Shaping a nanobody against 3-dehydroquinate dehydratase

This site on 3-dehydroquinate dehydratase from Actinomycetes poses a mixed chemical problem. Short helices present aromatic and aliphatic side chains that favor burial, while the neighbouring loops carry arginines, asparagines and exposed backbone that need water or a polar partner. A binder has to accommodate both.

The target sequence: MVLSGPNLNFLGRREPGLYGDVTLDQIGERVATEATRLGMTADFRQSNSESELVDAAQEAMSAFDAVIINPAGLSFTSIPLRDALAMLPVPVIEVHITNIMARPAEYLHHSHISPIATAVIMGAGAHGYELALQQAAHLAAEKH

The starting nanobody: EVQLVESGGGLVQAGGSLRLSCVASGINSNLDDMAWYRQPPGNERDWVATIFMEYTHYADSVKGRFTVSRDNAKNTLYLQMNSLEPEDTATYYCWDEFLEIWGQGTLVTVSS

Predicted starting complex, target first:
Amino acid sequence: MVLSGPNLNFLGRREPGLYGDVTLDQIGERVATEATRLGMTADFRQSNSESELVDAAQEAMSAFDAVIINPAGLSFTSIPLRDALAMLPVPVIEVHITNIMARPAEYLHHSHISPIATAVIMGAGAHGYELALQQAAHLAAEKH
Amino acid sequence: EVQLVESGGGLVQAGGSLRLSCVASGINSNLDDMAWYRQPPGNERDWVATIFMEYTHYADSVKGRFTVSRDNAKNTLYLQMNSLEPEDTATYYCWDEFLEIWGQGTLVTVSS
């Protein structure tokens, strides 16, 4: 399962100078292609709703082999999403398009998701989603 | 084309208050992830406050004194600055996170 948090549906669709020029739909296509190459299937979702993301995370308890999530701004605010992800029996891979640790705003350095994530990938742009898929496939091949 | 225009800066005595405004123009502006930064004279631009959806974040130096808010009907971001100190003297900039654009800035001078 690949989850994208609030406002990510506007990637590449806003004025010039955004988080690169790649749309979320294009990221979804890259994810589907990479998943097929790795012998996996991807369920790619985006929501602006904390409760919908919590529900999707809970669905992964039994229906999915890994969760890849870009929580966006909810990384720094959502205890409910953290707790839902922390209960999962599968790898949780946190993704950020930018290197949030290099940003000047101090709150960006304190993700609630990072302490419970299996891995964190930041600063790789849109490619970070494909890297997270590769890591998910690697973990699946090693153990189960 | 999206533009950010700040206003409300000026000279104020220590302990005083100011309210800054940042008006966003353009059809794609939604103000969901906006911030205030400030650049003190001779220094780097520092983060002040962020509004993300219904959540707010503040630098430690301004917590309890500054309040960020928005009015989506007016496409306007606000910074209410109370209990101003000389250290708050800076040019204040509005920032849109997803558009990665700055306003032109508004100067705030706090005299002792």
């Amino acid at each position: 399962m690949v989850l994208s948090g609030p406002n990510l549906n506007f990637l590449g669709r806003r004025e010039p100078g955004l988080y690169g020029d790649v749309t979320l739909d294009q990221i979804g296509e890259r994810v589907a292609t990479e998943a097929t190459r790795l012998g996996m299937t991807a369920d790619f979702r985006q929501s602006n709703s904390e409760s919908e993301l919590v529900d999707a995370a809970q669905e992964a308890m039994s229906a999915f082999d890994a969760v890849i999530i870009n929580p966006a701004g909810l990384s720094f605010t959502s205890i409910p999403l953290r707790d839902a992800l922390a209960m999962l029996p599968v790898p949780v891979i946190e993704v950020h398009i930018t290197n949030i640790m290099a940003r000047p705003a101090e709150y960006l350095h304190h993700s609630h998701i990072s302490p419970i994530a299996t891995a964190v990938i930041m600063g790789a742009g849109a490619h970070g989603y494909e890297l997270a898929l590769q890591q998910a496939a690697h973990l699946a091949a090693e153990k189960h | 084309e999206v533009q950010l225009v700040e206003s409300g800066g000026g000279l104020v005595q220590a302990g005083g208050s100011l309210r800054l405004s940042c008006v966003a123009s353009g059809i794609n502006s939604n103000l969901d992830d906006m911030a205030w930064y400030r650049q003190p004279p001779g220094n780097e631009r520092d983060w002040v406050a962020t509004i993300f959806m219904e959540y707010t974040h503040y630098a430690d130096s301004v917590k309890g004194r500054f309040t960020v808010s928005r009015d989506n009907a007016k496409n306007t971001l606000y910074l209410q600055m109370n209990s101003l100190e000389p250290e708050d003297t800076a040019t204040y900039y509005c920032w849109d996170e997803f558009l990665e654009i700055w306003g032109q800035g508004t100067l705030v001078t706090v005299s002792s």

Residues are numbered sequentially along each chain, not by an antibody scheme. All structures and outcomes here come from computation, with no affinity measured. Each step makes its changes to the nanobody that is the running best and is compared with it.

Up, down, or flat: predicted binding after His57→Ile + Phe98→Ile? Up. In CDR3, Phe98 only grazes the target's Asn7 and Arg14, whereas Ile98 settles against Asn7 and Phe10. In CDR2, Ile57 keeps the histidine's contact with target Tyr107 but gives up Phe76. The binder's Tyr55 also gains a hydrogen bond to target Glu50. A branched side chain may fit better beside Phe10, though this step cannot divide the credit. Both changes enter the running best.

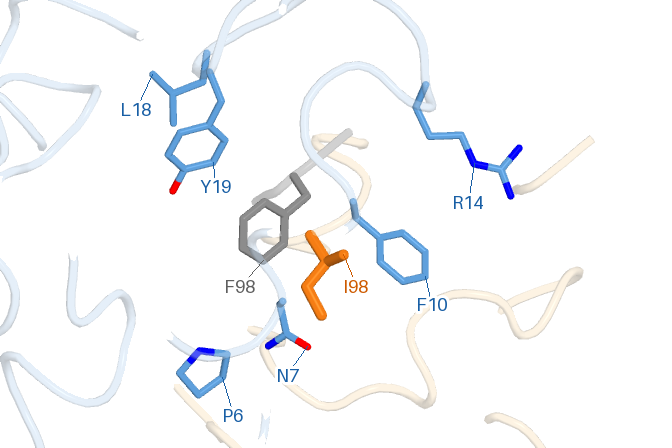
Phe98→Ile near target Asn7, Phe10 and Arg14, with the old side chain gray, the new one orange and the target's residues blue. Only one of the repeated predictions is pictured each time, with dashes for its possible hydrogen bonds; some don't hold up in repeat predictions, and the text doesn't count them.

Would Glu97→Leu tighten or loosen the modelled grip on the target? Loosen it greatly. Glu97 in CDR3 forms a salt bridge with target Arg103, and both touches and hydrogen-bonds to Tyr19. Leucine can supply neither polar interaction, and the variant has no reliable placement on the target. The carboxylate appears to be an anchor, and it stays.

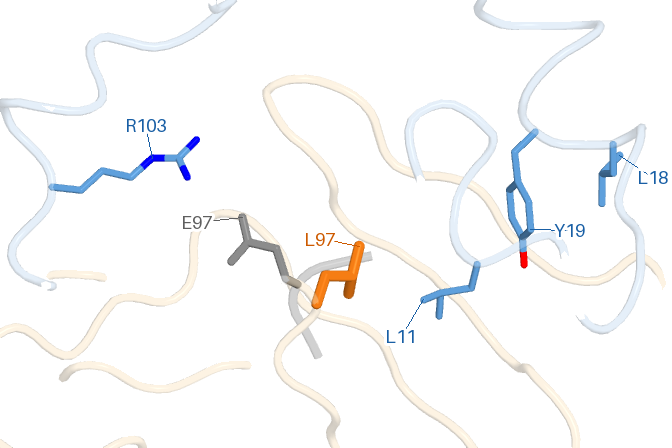
Glu97→Leu beside target Tyr19 and Arg103.

What does Asp33→Gln do to the binder's predicted affinity? Lowers it. Asp33 in CDR1 lightly brushes the target's Asn7 and Tyr107, and glutamine brushes only Asn7. The longer, neutral side chain finds no new partner, but such faint contacts say little about the cause. The change is dropped.

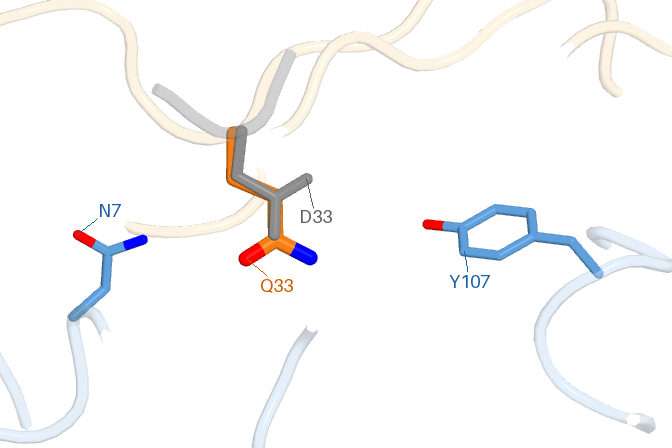
Asp33→Gln with target Asn7 and Tyr107.

Is computed binding up, down, or flat after Asn28→Val + Asp32→Ile? Down. Both positions are in CDR1. Asn28 skims target Phe10 and Arg14, while Val28 rests properly on Phe10. Ile32 remains as marginal to target Asn7 as the aspartate. Perhaps the added nonpolar contact does not repay the loss of polar groups at this edge. Neither change is kept.

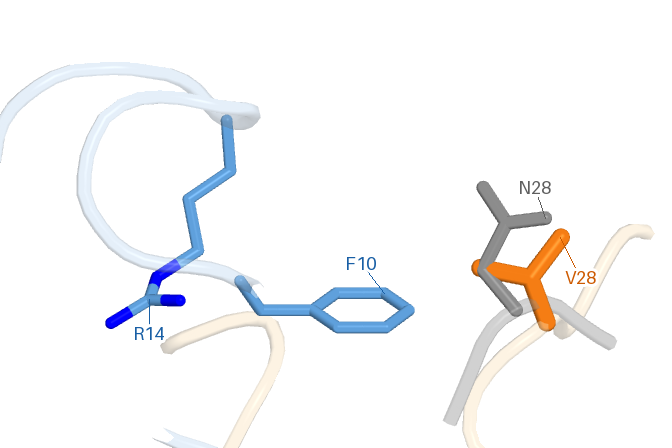
Asn28→Val with target Phe10 and Arg14.

Would Thr50→Val + Ile57→Val be expected to tighten or loosen the grip? Loosen it sharply. The binder's Thr50 and Ile57, both in CDR2, lie against target Tyr107. One change swaps a hydroxyl for a methyl and the other shortens a side chain, and together they leave the complex uncertain. The fit around Tyr107 may be exacting, but either change could be responsible. The running best stands.

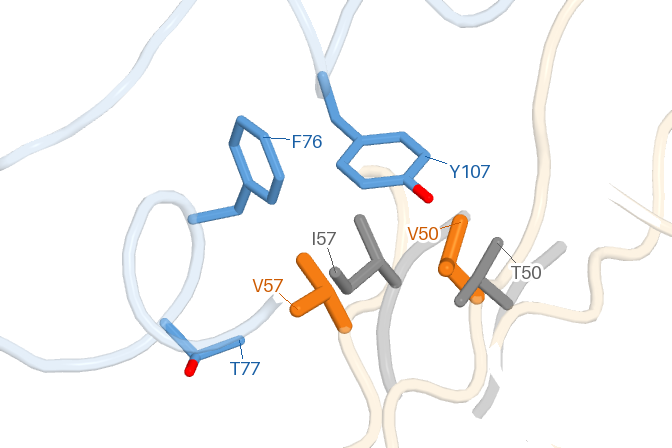
Thr50→Val + Ile57→Val near target Phe76, Thr77 and Tyr107.

What does Ile57→Phe + Glu100→Ser do to modelled affinity? Nothing meaningful; it holds about steady. Phe57 keeps target Tyr107 and reaches Thr77 too. In CDR3, Glu100 lies along target Gly17, Leu18 and Tyr19 and hydrogen-bonds to the Leu18 backbone, while the shorter serine only skims that stretch. Elsewhere the binder's Trp95 picks up Leu18, its Phe52 loses Leu74, and its Tyr55 loses the bond to Glu50. Gains and losses may be cancelling, and the pair is not adopted.

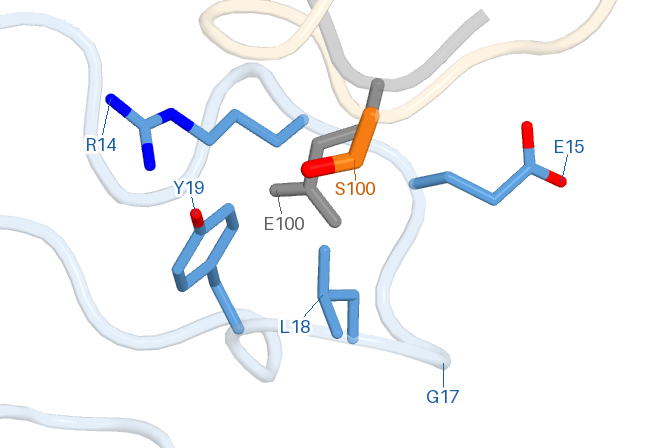
Glu100→Ser alongside target Arg14, Gly17, Leu18 and Tyr19.

Up, down, or flat: expected binding after Tyr55→Ser + Glu100→Arg? Far down. Tyr55 in CDR2 leans on target Thr77 and hydrogen-bonds to Glu50, and serine is probably too short to do either. Arg100 reverses the charge of a residue that lies along target Gly17 to Tyr19, close to Arg14. No trustworthy arrangement emerges, so both explanations remain conjecture and both changes are discarded.

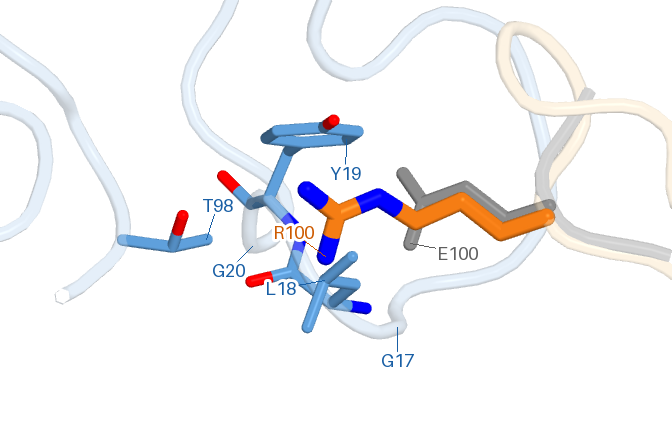
Glu100→Arg near target Gly17, Leu18 and Tyr19, with the variant overlaid on the earlier design's pose.

Would Ile98→Tyr tighten or loosen the predicted grip? Loosen it. Tyrosine keeps the contact with target Asn7 and adds a backbone hydrogen bond to Arg14, but it loses Phe10. Since phenylalanine here also misses Phe10, a compact aliphatic side chain seems to suit this spot better than a ring. Ile98 stays.

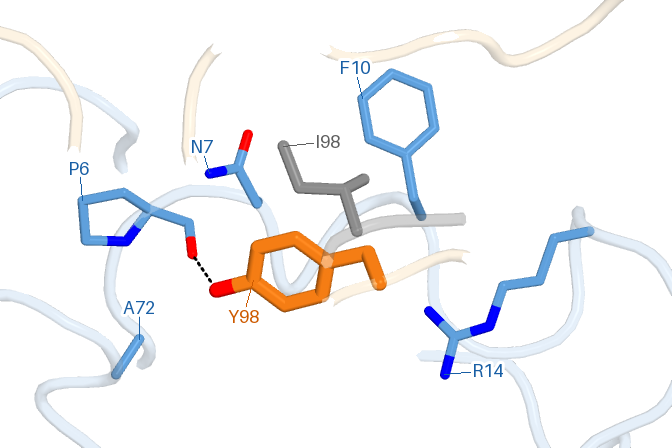
Ile98→Tyr among target Asn7, Phe10 and Arg14.

What does Thr50→Ile + Phe52→Gln do to computed affinity? Lowers it steeply. The binder's Thr50 touches target Tyr107, and Phe52 in CDR2 spreads across target Pro6, Gly73, Leu74 and Thr77. The variant cannot be placed with confidence. A flexible amide is probably poor cover for that largely nonpolar patch, though the bulkier Ile50 could also be to blame. Neither is carried forward.

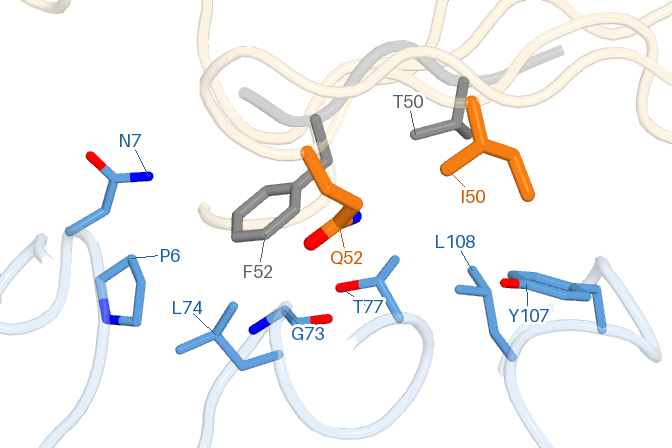
Thr50→Ile + Phe52→Gln with target Pro6, Gly73, Leu74, Thr77 and Tyr107.

Is modelled binding up, down, or flat after Phe52→Tyr + Ile98→Phe? Down. Tyr52 hydrogen-bonds to the backbone of target Gly73 and still touches Gly73 and Leu74, but loses Pro6 and Thr77. Phe98 leaves target Asn7 and Phe10 for Arg14, where it makes contact and a backbone hydrogen bond. The new bonds apparently do not make up for the surface uncovered, and the running best is unchanged.

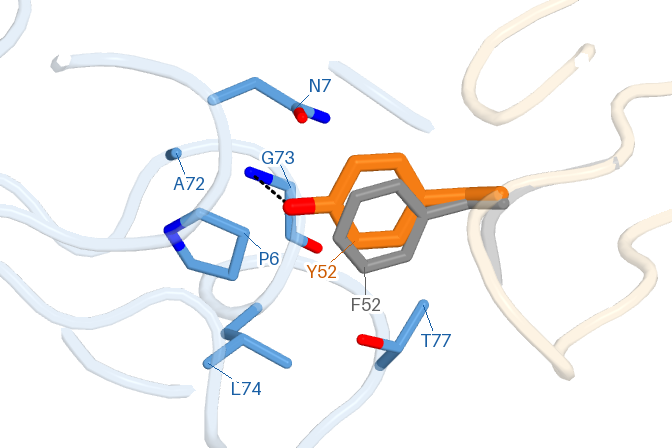
Phe52→Tyr with target Pro6, Gly73, Leu74 and Thr77.

Would Asn28→Phe + Tyr55→Leu tighten or loosen the computed grip? Loosen it. Phe28 makes firmer contact with target Phe10 than the asparagine does. Leu55 keeps target Thr77 but cannot hydrogen-bond to Glu50, and the binder's Glu97 loses its hold on Tyr19. The cost cannot be assigned to one change, although a nonpolar residue at 28 again reaches Phe10 with no net benefit. Both are dropped.

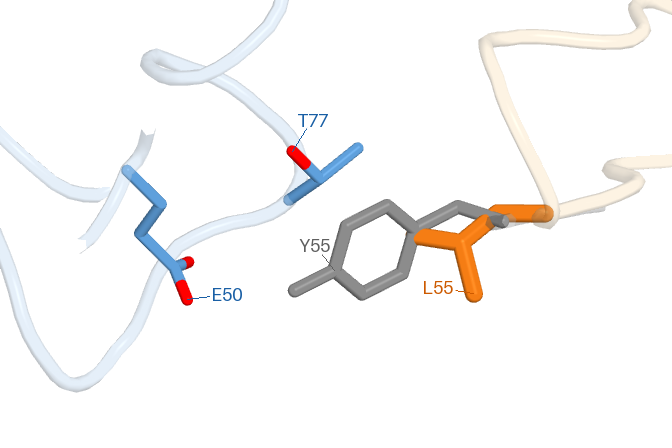
Tyr55→Leu beside target Glu50 and Thr77.

What does Phe52→Asn do to expected affinity? Lowers it drastically. With the ring gone from target Pro6, Gly73, Leu74 and Thr77, the nanobody has no dependable position. This change comes alone, so the loss belongs to position 52. A small polar side chain presumably cannot replace that broad hydrophobic face, and Phe52 stays.

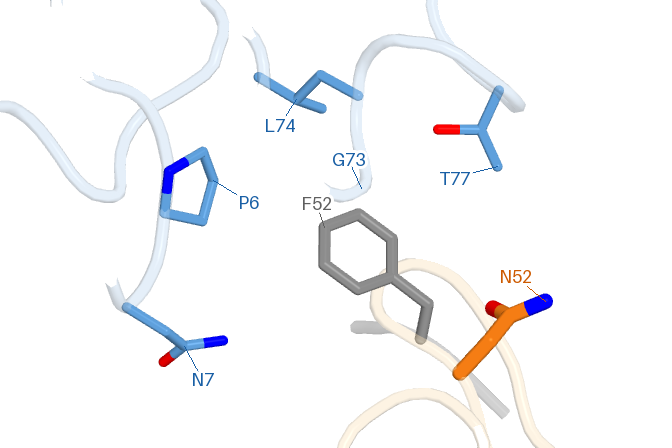
Phe52→Asn near target Pro6, Gly73, Leu74 and Thr77.

Up, down, or flat: predicted binding after Ile57→Phe? Up. The ring spans target Thr77 and Tyr107, where isoleucine reaches only Tyr107, and the binder's Ile101 gains contact with target Arg14. The improvement comes even though the binder's Tyr55 loses its bond to Glu50 and its Glu97 lets go of Tyr19, so those contacts look dispensable. It also suggests that Ser100 offset the benefit of Phe57 earlier. Phe57 joins the running best.

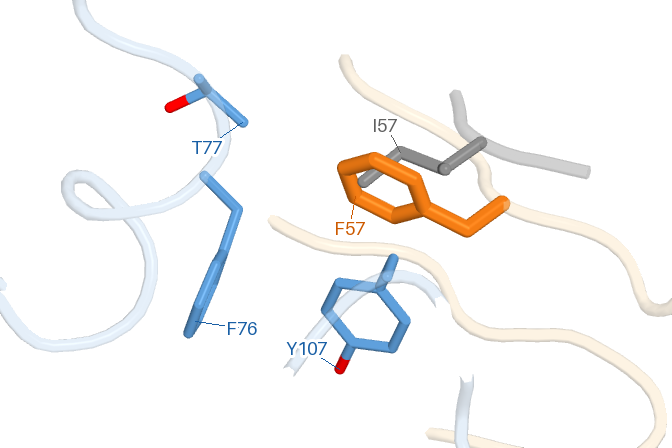
Ile57→Phe with target Phe76, Thr77 and Tyr107.

Would Tyr55→Ile + Phe57→Trp tighten or loosen the modelled grip? Loosen it a great deal. Ile55 still touches target Thr77, and Trp57 adds Phe76 to Thr77 and Tyr107. The binder's Glu100 gains Tyr19, while its Phe52 loses Leu74 and its Ile101 loses Arg14. The larger ring might shift the whole nanobody, but the contacts do not explain so large a fall. Neither change is kept.

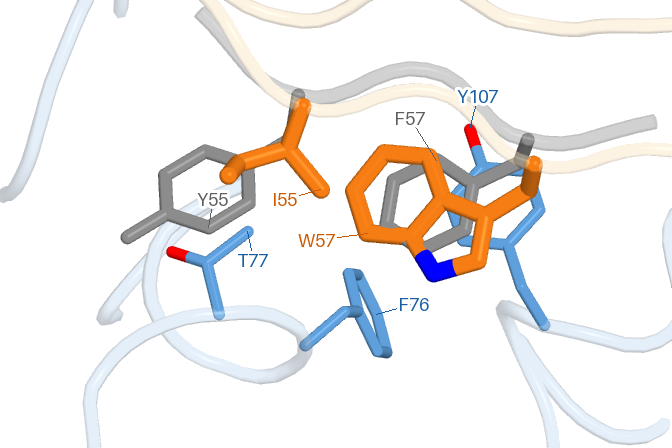
Tyr55→Ile + Phe57→Trp near target Phe76, Thr77 and Tyr107.

What does Ser29→Lys + Asp32→Leu do to predicted affinity? Lowers it severely. In CDR1, Ser29 grazes target Asn7 and Phe10, while Lys29 makes no lasting contact. Leu32 only brushes Asn7, like the aspartate. These small differences leave the drop unexplained; the added positive charge or an altered loop shape might contribute. The running best stands.

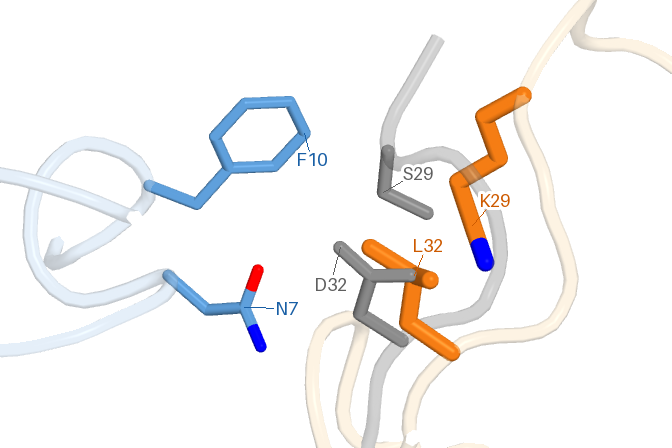
Ser29→Lys + Asp32→Leu with target Asn7 and Phe10.

Is computed binding up, down, or flat after Asp33→Trp + Tyr55→His? Up. Where Asp33 hardly meets the target, tryptophan lies against Ala72, Gly73 and Phe76 and hydrogen-bonds to Tyr107. His55 preserves the contact with target Thr77. The binder's Leu99 and Glu100 gain backbone hydrogen bonds to target Arg14, while its Met53 leaves Pro6. The indole plausibly fills space that aspartate and glutamine leave open, though its effect is not separated from that of His55. Both changes are kept.

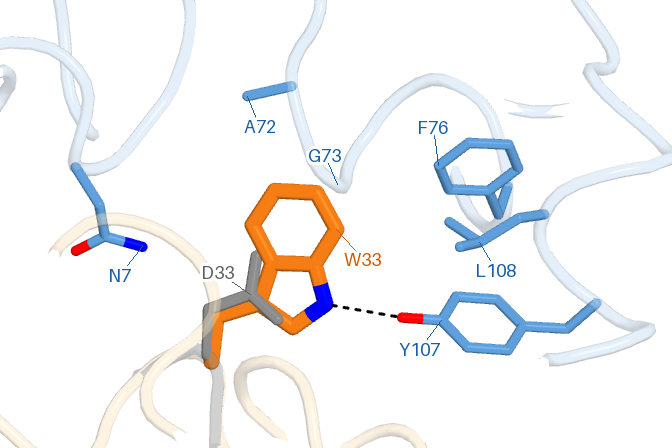
Asp33→Trp among target Ala72, Gly73, Phe76 and Tyr107.

This last design is the best overall. It differs from the start by Asp33→Trp + Tyr55→His + His57→Phe + Phe98→Ile, and is predicted to bind far better, with a confidently modelled interface.

The final nanobody: EVQLVESGGGLVQAGGSLRLSCVASGINSNLDWMAWYRQPPGNERDWVATIFMEHTFYADSVKGRFTVSRDNAKNTLYLQMNSLEPEDTATYYCWDEILEIWGQGTLVTVSS

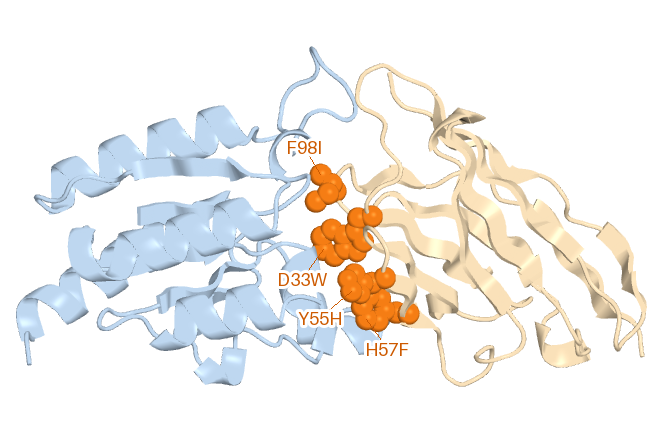
The whole final complex, with the target pale blue, the binder pale orange and the side chains that differ from the start as orange spheres.

The predictions favor a binder with an aromatic core. Phe52 covers target Pro6, Gly73, Leu74 and Thr77, and Phe57 bridges Thr77 and Tyr107. Trp33, favored together with His55, adds cover over Phe76 and a hydrogen bond to Tyr107. The binder's Thr50 and framework Trp47 complete the surroundings of that tyrosine.

In CDR3, they favor an acid at 97 opposite target Arg103, a branched aliphatic residue at 98 against Asn7 and Phe10, and keeping Glu100, which joins Leu99 in backbone hydrogen bonding to Arg14. They also favor a polar CDR1 edge, where the binder's Asn28, Asn30 and Asp32 end up hydrogen-bonding to the target's Arg13 backbone or Asn7.

The clearest things to avoid are a small polar residue at 52, loss of the acid at 97 and a tyrosine ring at 98. On the weaker evidence of paired changes, the predictions also disfavor nonpolar residues at 28 and 32, lysine at 29, replacing Thr50, serine or aliphatic residues at 55, valine or tryptophan at 57, and arginine at 100.